Interviewer: The target is a type II toxin-antitoxin system RelE/ParE family toxin from Thermus.

Target sequence: MSSAPSSWTIRRKPSFAKDLKRLAKSLYKSDRQREEFLKVLFSFVEVLERHGPSSPLLDAEVMTGGLAPEGHKLYKFYLRPPHTRGASGQMRVLALVNETDQTVDLLMAYTHADYPKQPHPREIRERIEEGGDR

Starting minibinder: MKEEVRKLLEKFGLEYLLDKLNEEAKETIYEMFEKYYKRATPSIDKILVDFIKMMAFFGNKDDEVDYEDGISFAQDIFERRIRKELKRERRRR

Backbone model:
């Protein structure tokens, strides 16, 4: 039977998980706040799984500029980590989206304290190629 | 502990998370339950459920990469949270 509304497969590139650990440690000193941060990321992934990357529940832009492999789109999601102000409250998650396969590969998480604009294209390309597709 | 984990997740409508866990995440969850399951109150139950959510995030079987550092990181955070809550509950009694 055709399943319930679309279900997306969400994967995390190795360096994305490391980004989250780094951010949790740099943004927060307390375990309670670090837990709240991680739960925001869990909820973000739940929305992606159930509703896809184009859901109106998410704040996103499709990045142009030719970095995405054929058949893919590069998304930039805007998140606000809890208990943050200024540049640290301007968090971005970059993701590689395949709409045909309904997959999202989470590539990079950063704040404007890390990158005042955005990461260099070479770094993004390295994240796209990390860990091997398939 | 497998059945106890399943029952807790079912209570919160989160049993589907069991299908997302790699083996390391499952073992880590069972270790946490071995330590704290019998002393669980509603507040400890919520912390354990949130811990399982983090195990499904960092120890997801769809990921082909070793997230052992993420599992350990979350384990440290949540175990300290449980210990603080248990200490608080003792003081109320």
């Amino acid at each position: 039977m055709s399943s319930a509304p679309s279900s997306w497969t969400i994967r995390r590139k190795p360096s994305f998980a490391k980004d989250l650990k780094r951010l949790a440690k740099s943004l927060y000193k307390s375990d309670r706040q670090r837990e709240e941060f991680l739960k925001v990321l869990f909820s973000f992934v739940e929305v992606l799984e159930r509703h896809g990357p184009s859901s109106p529940l998410l704040d996103a832009e499709v990045m142009t500029g030719g970095l995405a492999p054929e058949g893919h789109k590069l998304y930039k999601f805007y998140l606000r980590p809890p208990h943050t102000r200024g540049a640290s409250g301007q968090m971005r998650v970059l993701a590689l989206v395949n709409e045909t396969d309904q997959t999202v590969d989470l590539l990079m998480a950063y704040t404007h304290a890390d990158y005042p604009k955005q990461p260099h294209p070479r770094e993004i390309r390295e994240r796209i190629e990390e860990g091997g597709d398939r | 502990m497998k059945e106890e984990v399943r029952k807790l997740l079912e209570k919160f409508g989160l049993e589907y998370l069991l299908d997302k866990l790699n083996e390391e995440a499952k073992e880590t969850i069972y270790e946490m339950f071995e330590k704290y399951y019998k002393r669980a109150t509603p507040s400890i139950d919520k912390i354990l459920v949130d811990f399982i959510k983090m195990m499904a995030f960092f120890g997801n079987k769809d990921d082909e990469v070793d997230y052992e550092d993420g599992i350990s990181f979350a384990q440290d955070i949540f175990e300290r949270r449980i210990r603080k809550e248990l200490k608080r509950e003792r003081r109320r009694r």

Designer: All structures and binding effects here are computed, not measured.

Interviewer: Would swapping the starting sequence for the N60S mutant improve our hit?

Designer: No, it is predicted to be a large setback. Asn60, in a binder loop, rests against the target's Arg12, and serine hardly reaches it. The shorter side chain probably leaves that arginine less well supported.

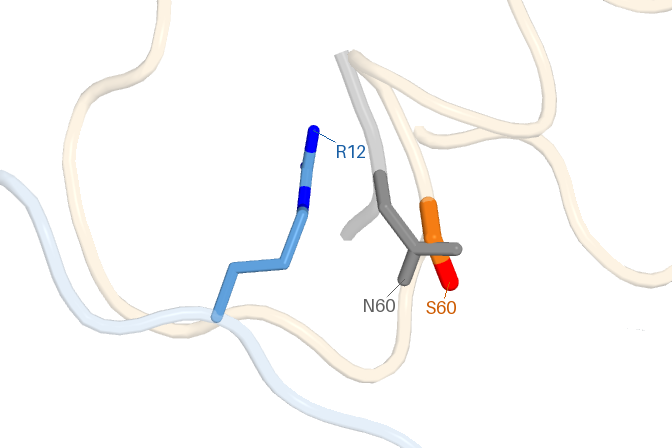
N60S beside target Arg12, with the old side chain in gray, the new one in orange and target residues in blue. These views use one predicted model apiece and draw its polar contacts as dashes; the discussion ignores those that don't recur across predictions.

Interviewer: Give me a call on R81L: keep, cut, or indifferent?

Designer: Keep; predicted binding improves. Arg81, in the binder's fifth helix, forms a salt bridge with target Glu35. Leucine gives that up but packs against Asp31, Arg32 and Glu35, whose carbon stems may suit a nonpolar neighbour. Binder Asp69 also gains a salt bridge to target Lys21, and binder Arg80 packs against Asp31, while binder Phe57 loses touch with target Phe42. This mutant becomes the parent sequence.

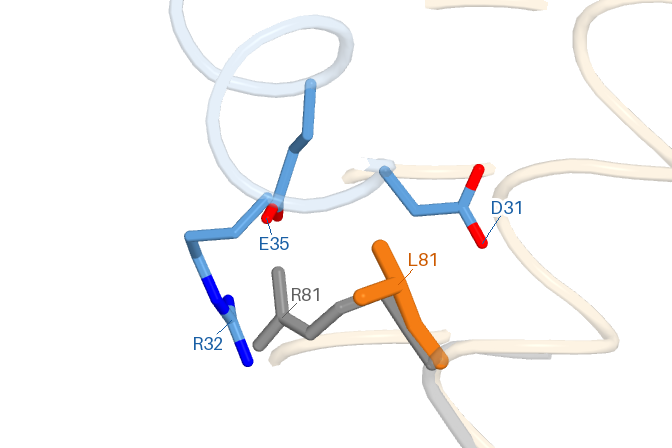
R81L with target Asp31, Arg32 and Glu35.

Interviewer: Evaluate F73M: better binder, worse binder, or equivalent?

Designer: A worse binder, by prediction. Phe73, in the fifth helix, lies across the target's Lys21, Ala24 and Lys25. Methionine keeps Lys21 and reaches Leu38 but leaves the other two, and the binder's Asp69 salt bridge disappears. Despite some added packing by binder Phe57 and Phe58, a broad ring seems to suit this patch better than a flexible chain.

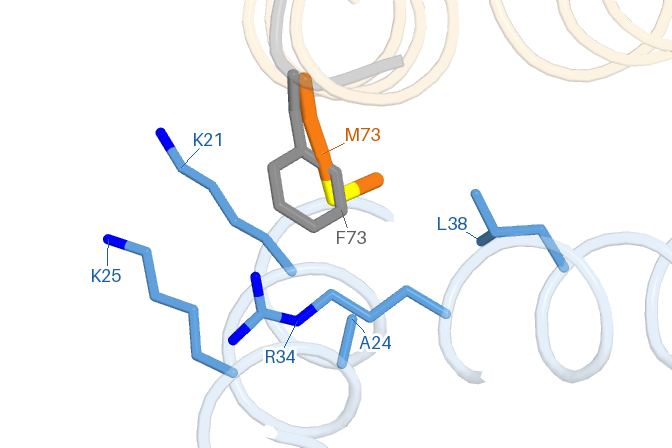
F73M with target Lys21, Ala24, Lys25, Arg34 and Leu38.

Interviewer: Would you expect I77P to destabilise the complex?

Designer: Yes, it is likely to be greatly destabilised. Ile77 packs against the target's Asp31 and Arg34. With proline, no reliable binding arrangement emerges, so I can't describe new contacts. Proline lacks a backbone amide hydrogen and may disrupt the fifth helix.

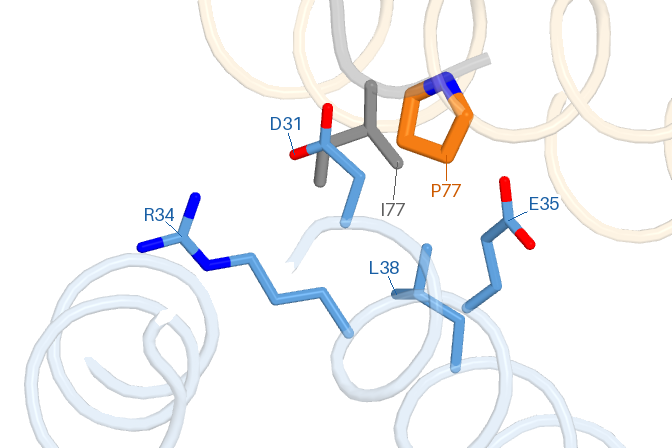
I77P with target Asp31, Arg34, Glu35 and Leu38.

Interviewer: Would replacing the parent sequence with the Y67N mutant improve our hit?

Designer: Yes, the prediction is an improvement. Tyr67, in a binder loop, packs against target Ala17 and Lys18, whereas asparagine only grazes Ala17. Binder Phe57 regains target Phe42, and the Asp69 salt bridge is lost. The contacts don't clearly explain the gain, though a smaller residue may let the binder settle better. Y67N joins R81L in the parent sequence.

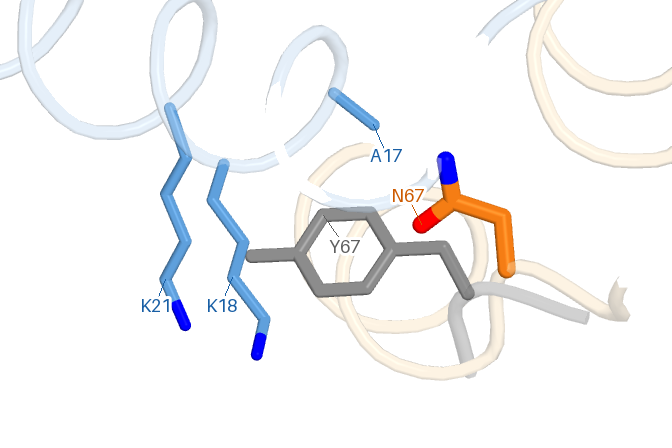
Y67N with target Ala17, Lys18 and Lys21.

Interviewer: Keep, cut, or indifferent on E24Q?

Designer: Indifferent; predicted binding is flat. In the binder's third helix, neither glutamate nor glutamine makes lasting contact with the target. A hydrogen bond appears between binder Tyr16 and target Arg50, without evident benefit, so Glu24 stays.

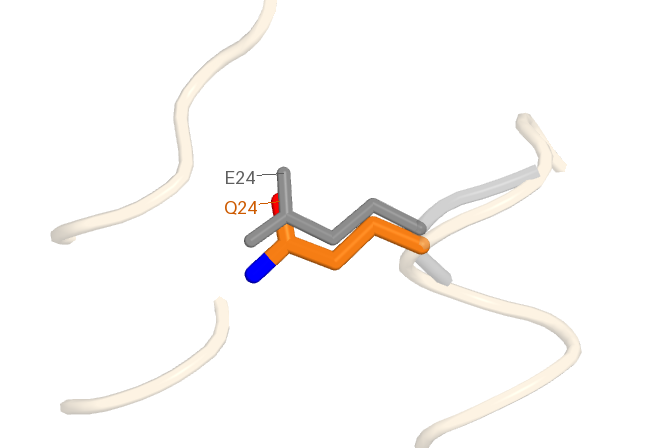
E24Q, with no target residue near enough to draw.

Interviewer: Is D69M a better binder, a worse one, or equivalent?

Designer: Equivalent, as modelled. Asp69, in the fifth helix, now only brushes target Lys18. Methionine packs against Ala17, Lys18 and Lys21, but that added contact may be offset by removing a negative charge near two lysines. We retain aspartate.

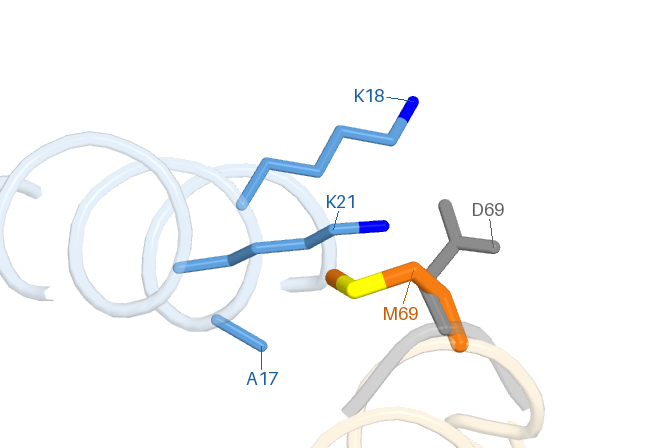
D69M with target Ala17, Lys18 and Lys21.

Interviewer: Would you expect F57Y to destabilise the complex?

Designer: Yes, severe destabilisation is predicted. Phe57, in the binder's fourth helix, sits among the target's Arg12, Leu20, Leu41, Phe42 and Val45, and its backbone hydrogen-bonds to Arg12. Tyrosine loses that bond along with Leu41 and Phe42, and binder Phe58 comes off target Ala17. The added hydroxyl probably fits poorly in this largely hydrophobic pocket.

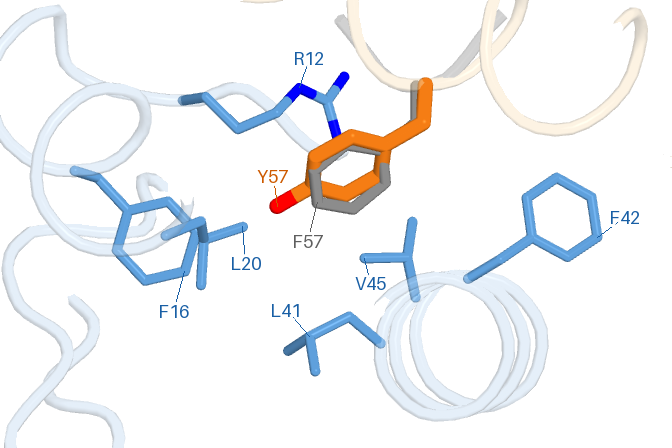
F57Y with target Arg12, Phe16, Leu20, Leu41, Phe42 and Val45.

Interviewer: Would moving to the F58L mutant improve our hit?

Designer: No, it's a predicted setback. Phe58, on the same helix, packs against the target's Ala17, Leu20 and Leu38. Leucine holds none of these consistently. It is still hydrophobic, so the likely problem is its smaller size and shorter reach.

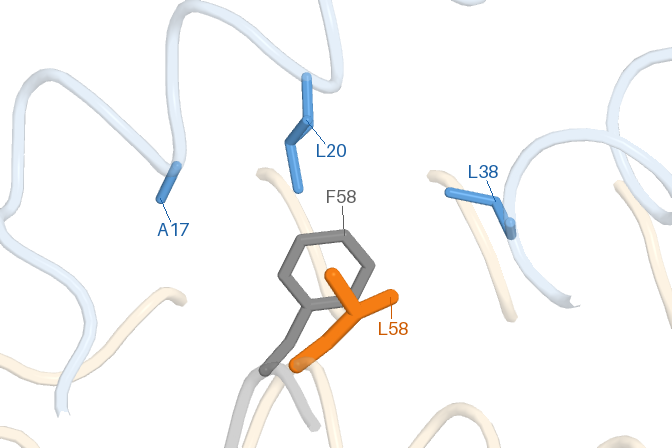
F58L with target Ala17, Leu20 and Leu38.

Interviewer: What's your call on V65I?

Designer: Indifferent; computed binding barely moves. Val65, in a binder loop, packs against target Pro14, and isoleucine does the same. The extra carbon finds no new partner, and valine stays.

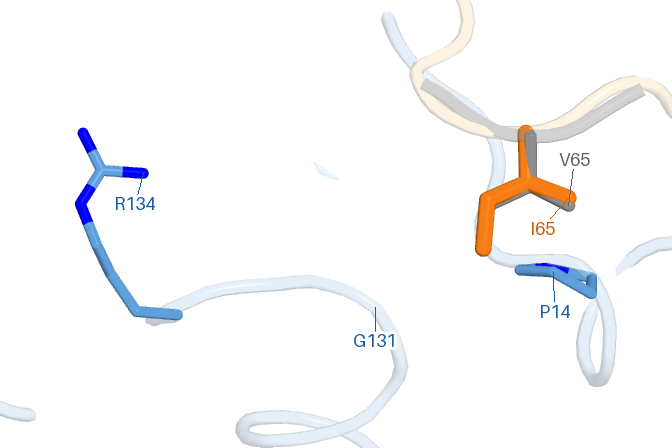
V65I with target Pro14, Gly131 and Arg134.

Interviewer: Evaluate F57W: better, worse, or equivalent?

Designer: A far worse binder in the predictions. Tryptophan keeps all of phenylalanine's contacts and adds target Phe16. Elsewhere, though, binder Tyr16 loses its hydrogen bond to target Glu46, binder Leu17 leaves target Phe42, and binder Asp62 leaves target Thr9. The larger ring may shift how the binder sits. Together with tyrosine, it suggests this pocket has little room for anything beyond phenylalanine.

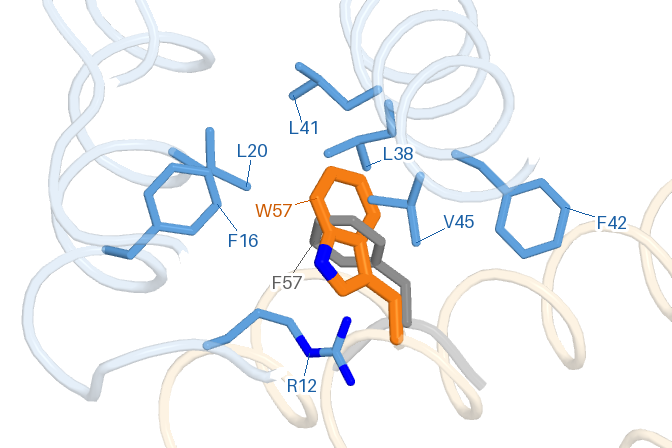
F57W with target Arg12, Phe16, Leu20, Leu38, Leu41, Phe42 and Val45.

Interviewer: Would I77S destabilise the complex?

Designer: Yes, a large loss of stability is expected. Serine hydrogen-bonds to target Asp31 but gives up isoleucine's packing against Asp31 and Arg34. One polar bond apparently can't replace that nonpolar bulk. Like the proline result, this fits a need for a substantial side chain on a well-formed helix.

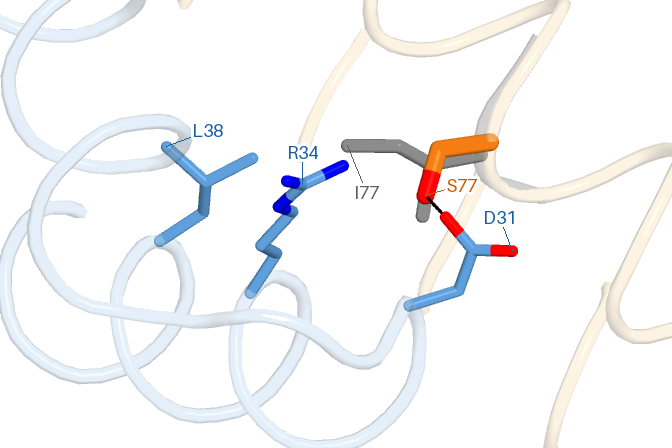
I77S with target Asp31, Arg34 and Leu38.

Interviewer: Would swapping the parent sequence for the S72E mutant improve our hit?

Designer: No, it's predicted to be a lateral change. Position 72 is on the fifth helix, but neither serine nor glutamate engages the target steadily. The new charge seems to have no partner there, so we leave serine in place.

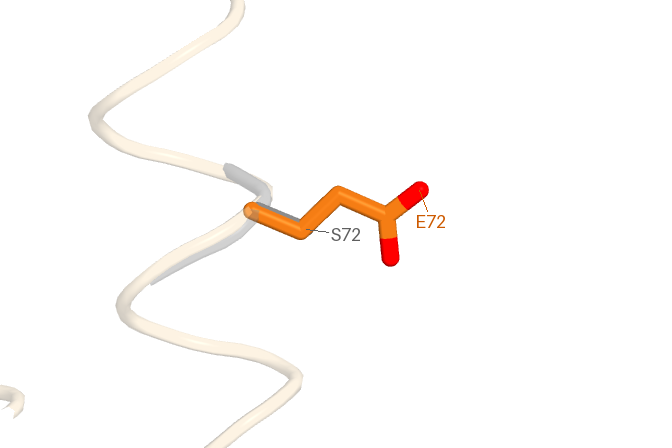
S72E, with no target residue close enough to show.

Interviewer: Give me a call on R88M.

Designer: Indifferent; modelled binding is level. Arg88 lies further along that helix and has no persistent contact with the target. Methionine makes none either, which probably explains why the charge is dispensable. The parent sequence is unchanged.

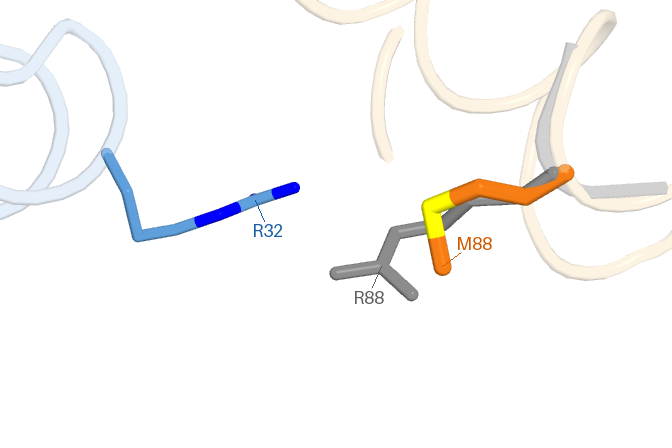
R88M with target Arg32.

Interviewer: How does R80L compare: better, worse, or equivalent?

Designer: It is predicted to bind far worse. Arg80, also in the fifth helix, packs against target Asp31 and forms a salt bridge with it, despite the like charge of target Arg34 nearby. The leucine mutant can't be placed on the target with confidence, so its contacts are uncertain. Losing the salt bridge is a plausible cause, even though the same substitution is favoured next door at 81.

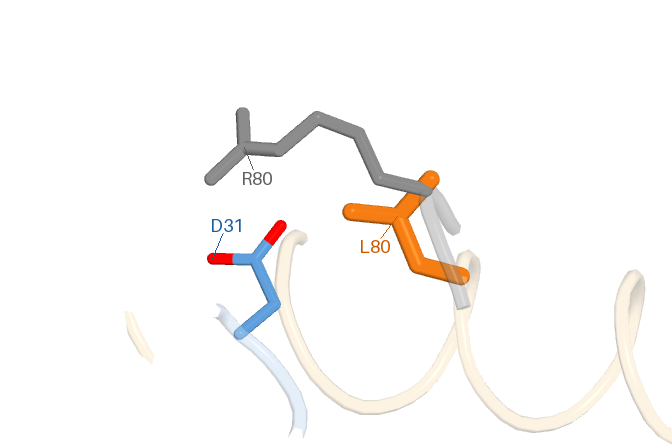
R80L with target Asp31.

Interviewer: Would you expect M54G to destabilise the complex?

Designer: No, stability likely stays about the same. Met54, in the fourth helix, packs against the target's Leu38, Lys39 and Phe42, while glycine just skims Phe42. Binder Tyr16 and Leu17 also lose their contacts. In return, binder Phe57 reaches target Phe16, and binder Lys46 is no longer close to the like charge of target Lys39. These changes might cancel, but the contacts don't really explain the tolerance. We keep methionine.

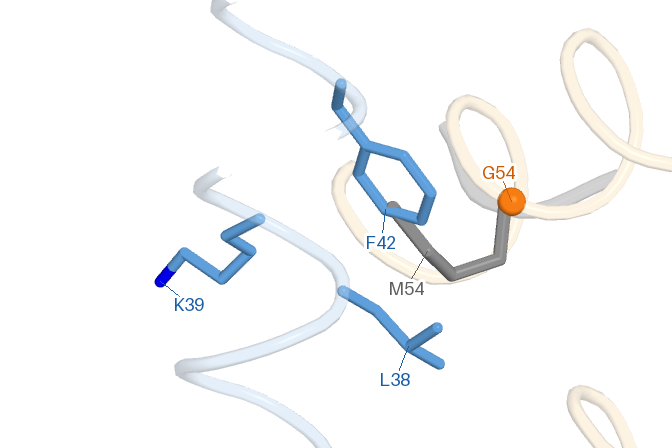
M54G with target Leu38, Lys39 and Phe42.

Interviewer: Would taking the K20I mutant improve our hit?

Designer: No, the prediction is a major setback. Lys20, in the binder's second helix, forms a salt bridge with target Glu49, and isoleucine finds no stable contact. Binder Tyr16 and Leu17 also let go of target Glu46 and Phe42. Since M54G loses those two without an apparent penalty, the missing salt bridge is the likelier cause.

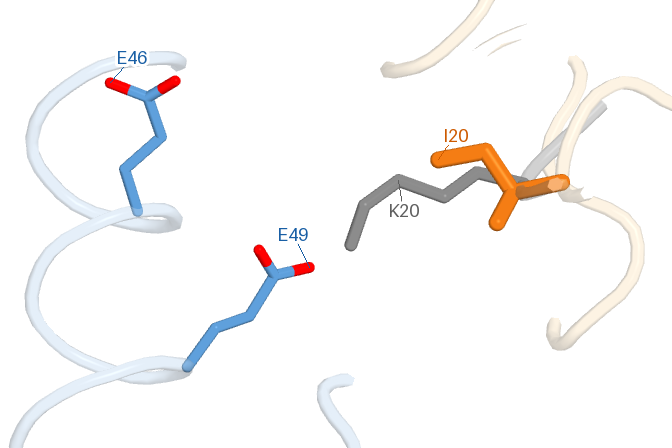
K20I with target Glu46 and Glu49.

Interviewer: Keep, cut, or indifferent on D63A?

Designer: Cut; predicted binding worsens sharply. Asp63, in a binder loop, packs against target Arg12, forms a salt bridge with it and hydrogen-bonds to its backbone. Alanine scarcely meets that arginine, and binder Phe57 stops packing against it too. The carboxylate probably both anchors the loop and holds Arg12 in position.

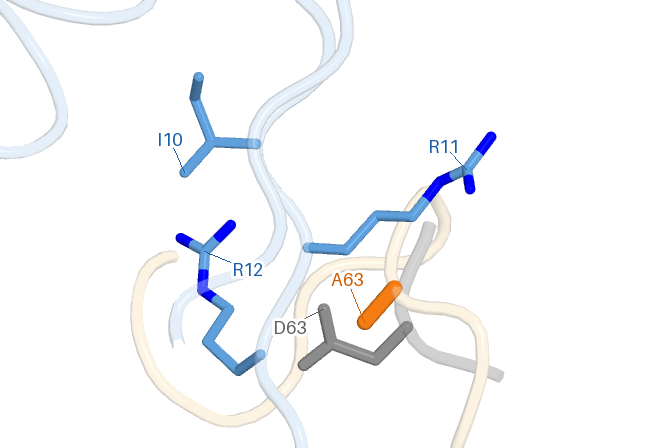
D63A with target Ile10, Arg11 and Arg12.

Interviewer: Which design is best overall?

Designer: The one carrying Y67N/R81L. It is predicted to bind far better than the starting sequence, and its interface is modelled with confidence.

Its sequence is: MKEEVRKLLEKFGLEYLLDKLNEEAKETIYEMFEKYYKRATPSIDKILVDFIKMMAFFGNKDDEVDNEDGISFAQDIFERLIRKELKRERRRR

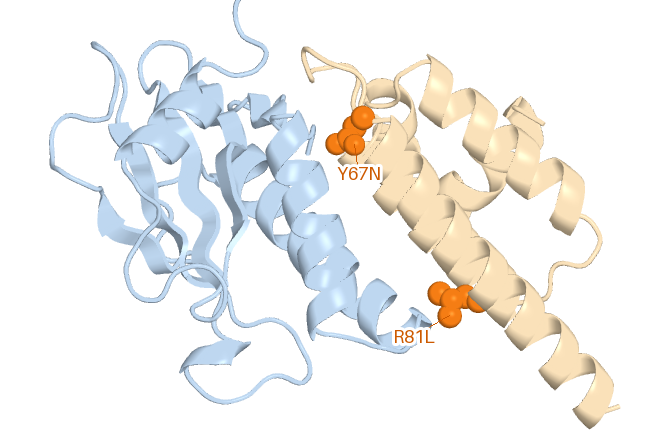
The whole final complex, with the target in pale blue, the binder in pale orange and the side chains changed by Y67N/R81L as orange spheres.

Interviewer: What does this target want from a binder?

Designer: The predictions favour phenylalanine at binder positions 57, 58 and 73. Phe57 fills the pocket around target Leu20, Leu41, Phe42 and Val45, Phe58 reaches Ala17, Leu20 and Leu38, and Phe73 covers Lys21, Ala24 and Lys25. They also favour three salt bridges: binder Asp63 to target Arg12, with binder Asn60 alongside, binder Lys20 to target Glu49, and binder Arg80 to target Asp31. Nonpolar Ile77 and Leu81 suit the charged target helix from Asp31 to Glu35, and asparagine is preferred to tyrosine at 67.

Binder positions 24, 54, 65, 69, 72 and 88 tolerate the one substitution tried at each, with no predicted gain. The predictions argue against enlarging Phe57, replacing the rings at 58 or 73 with leaner side chains, shortening Asn60, putting proline or serine at 77, and removing the charge at 20, 63 or 80.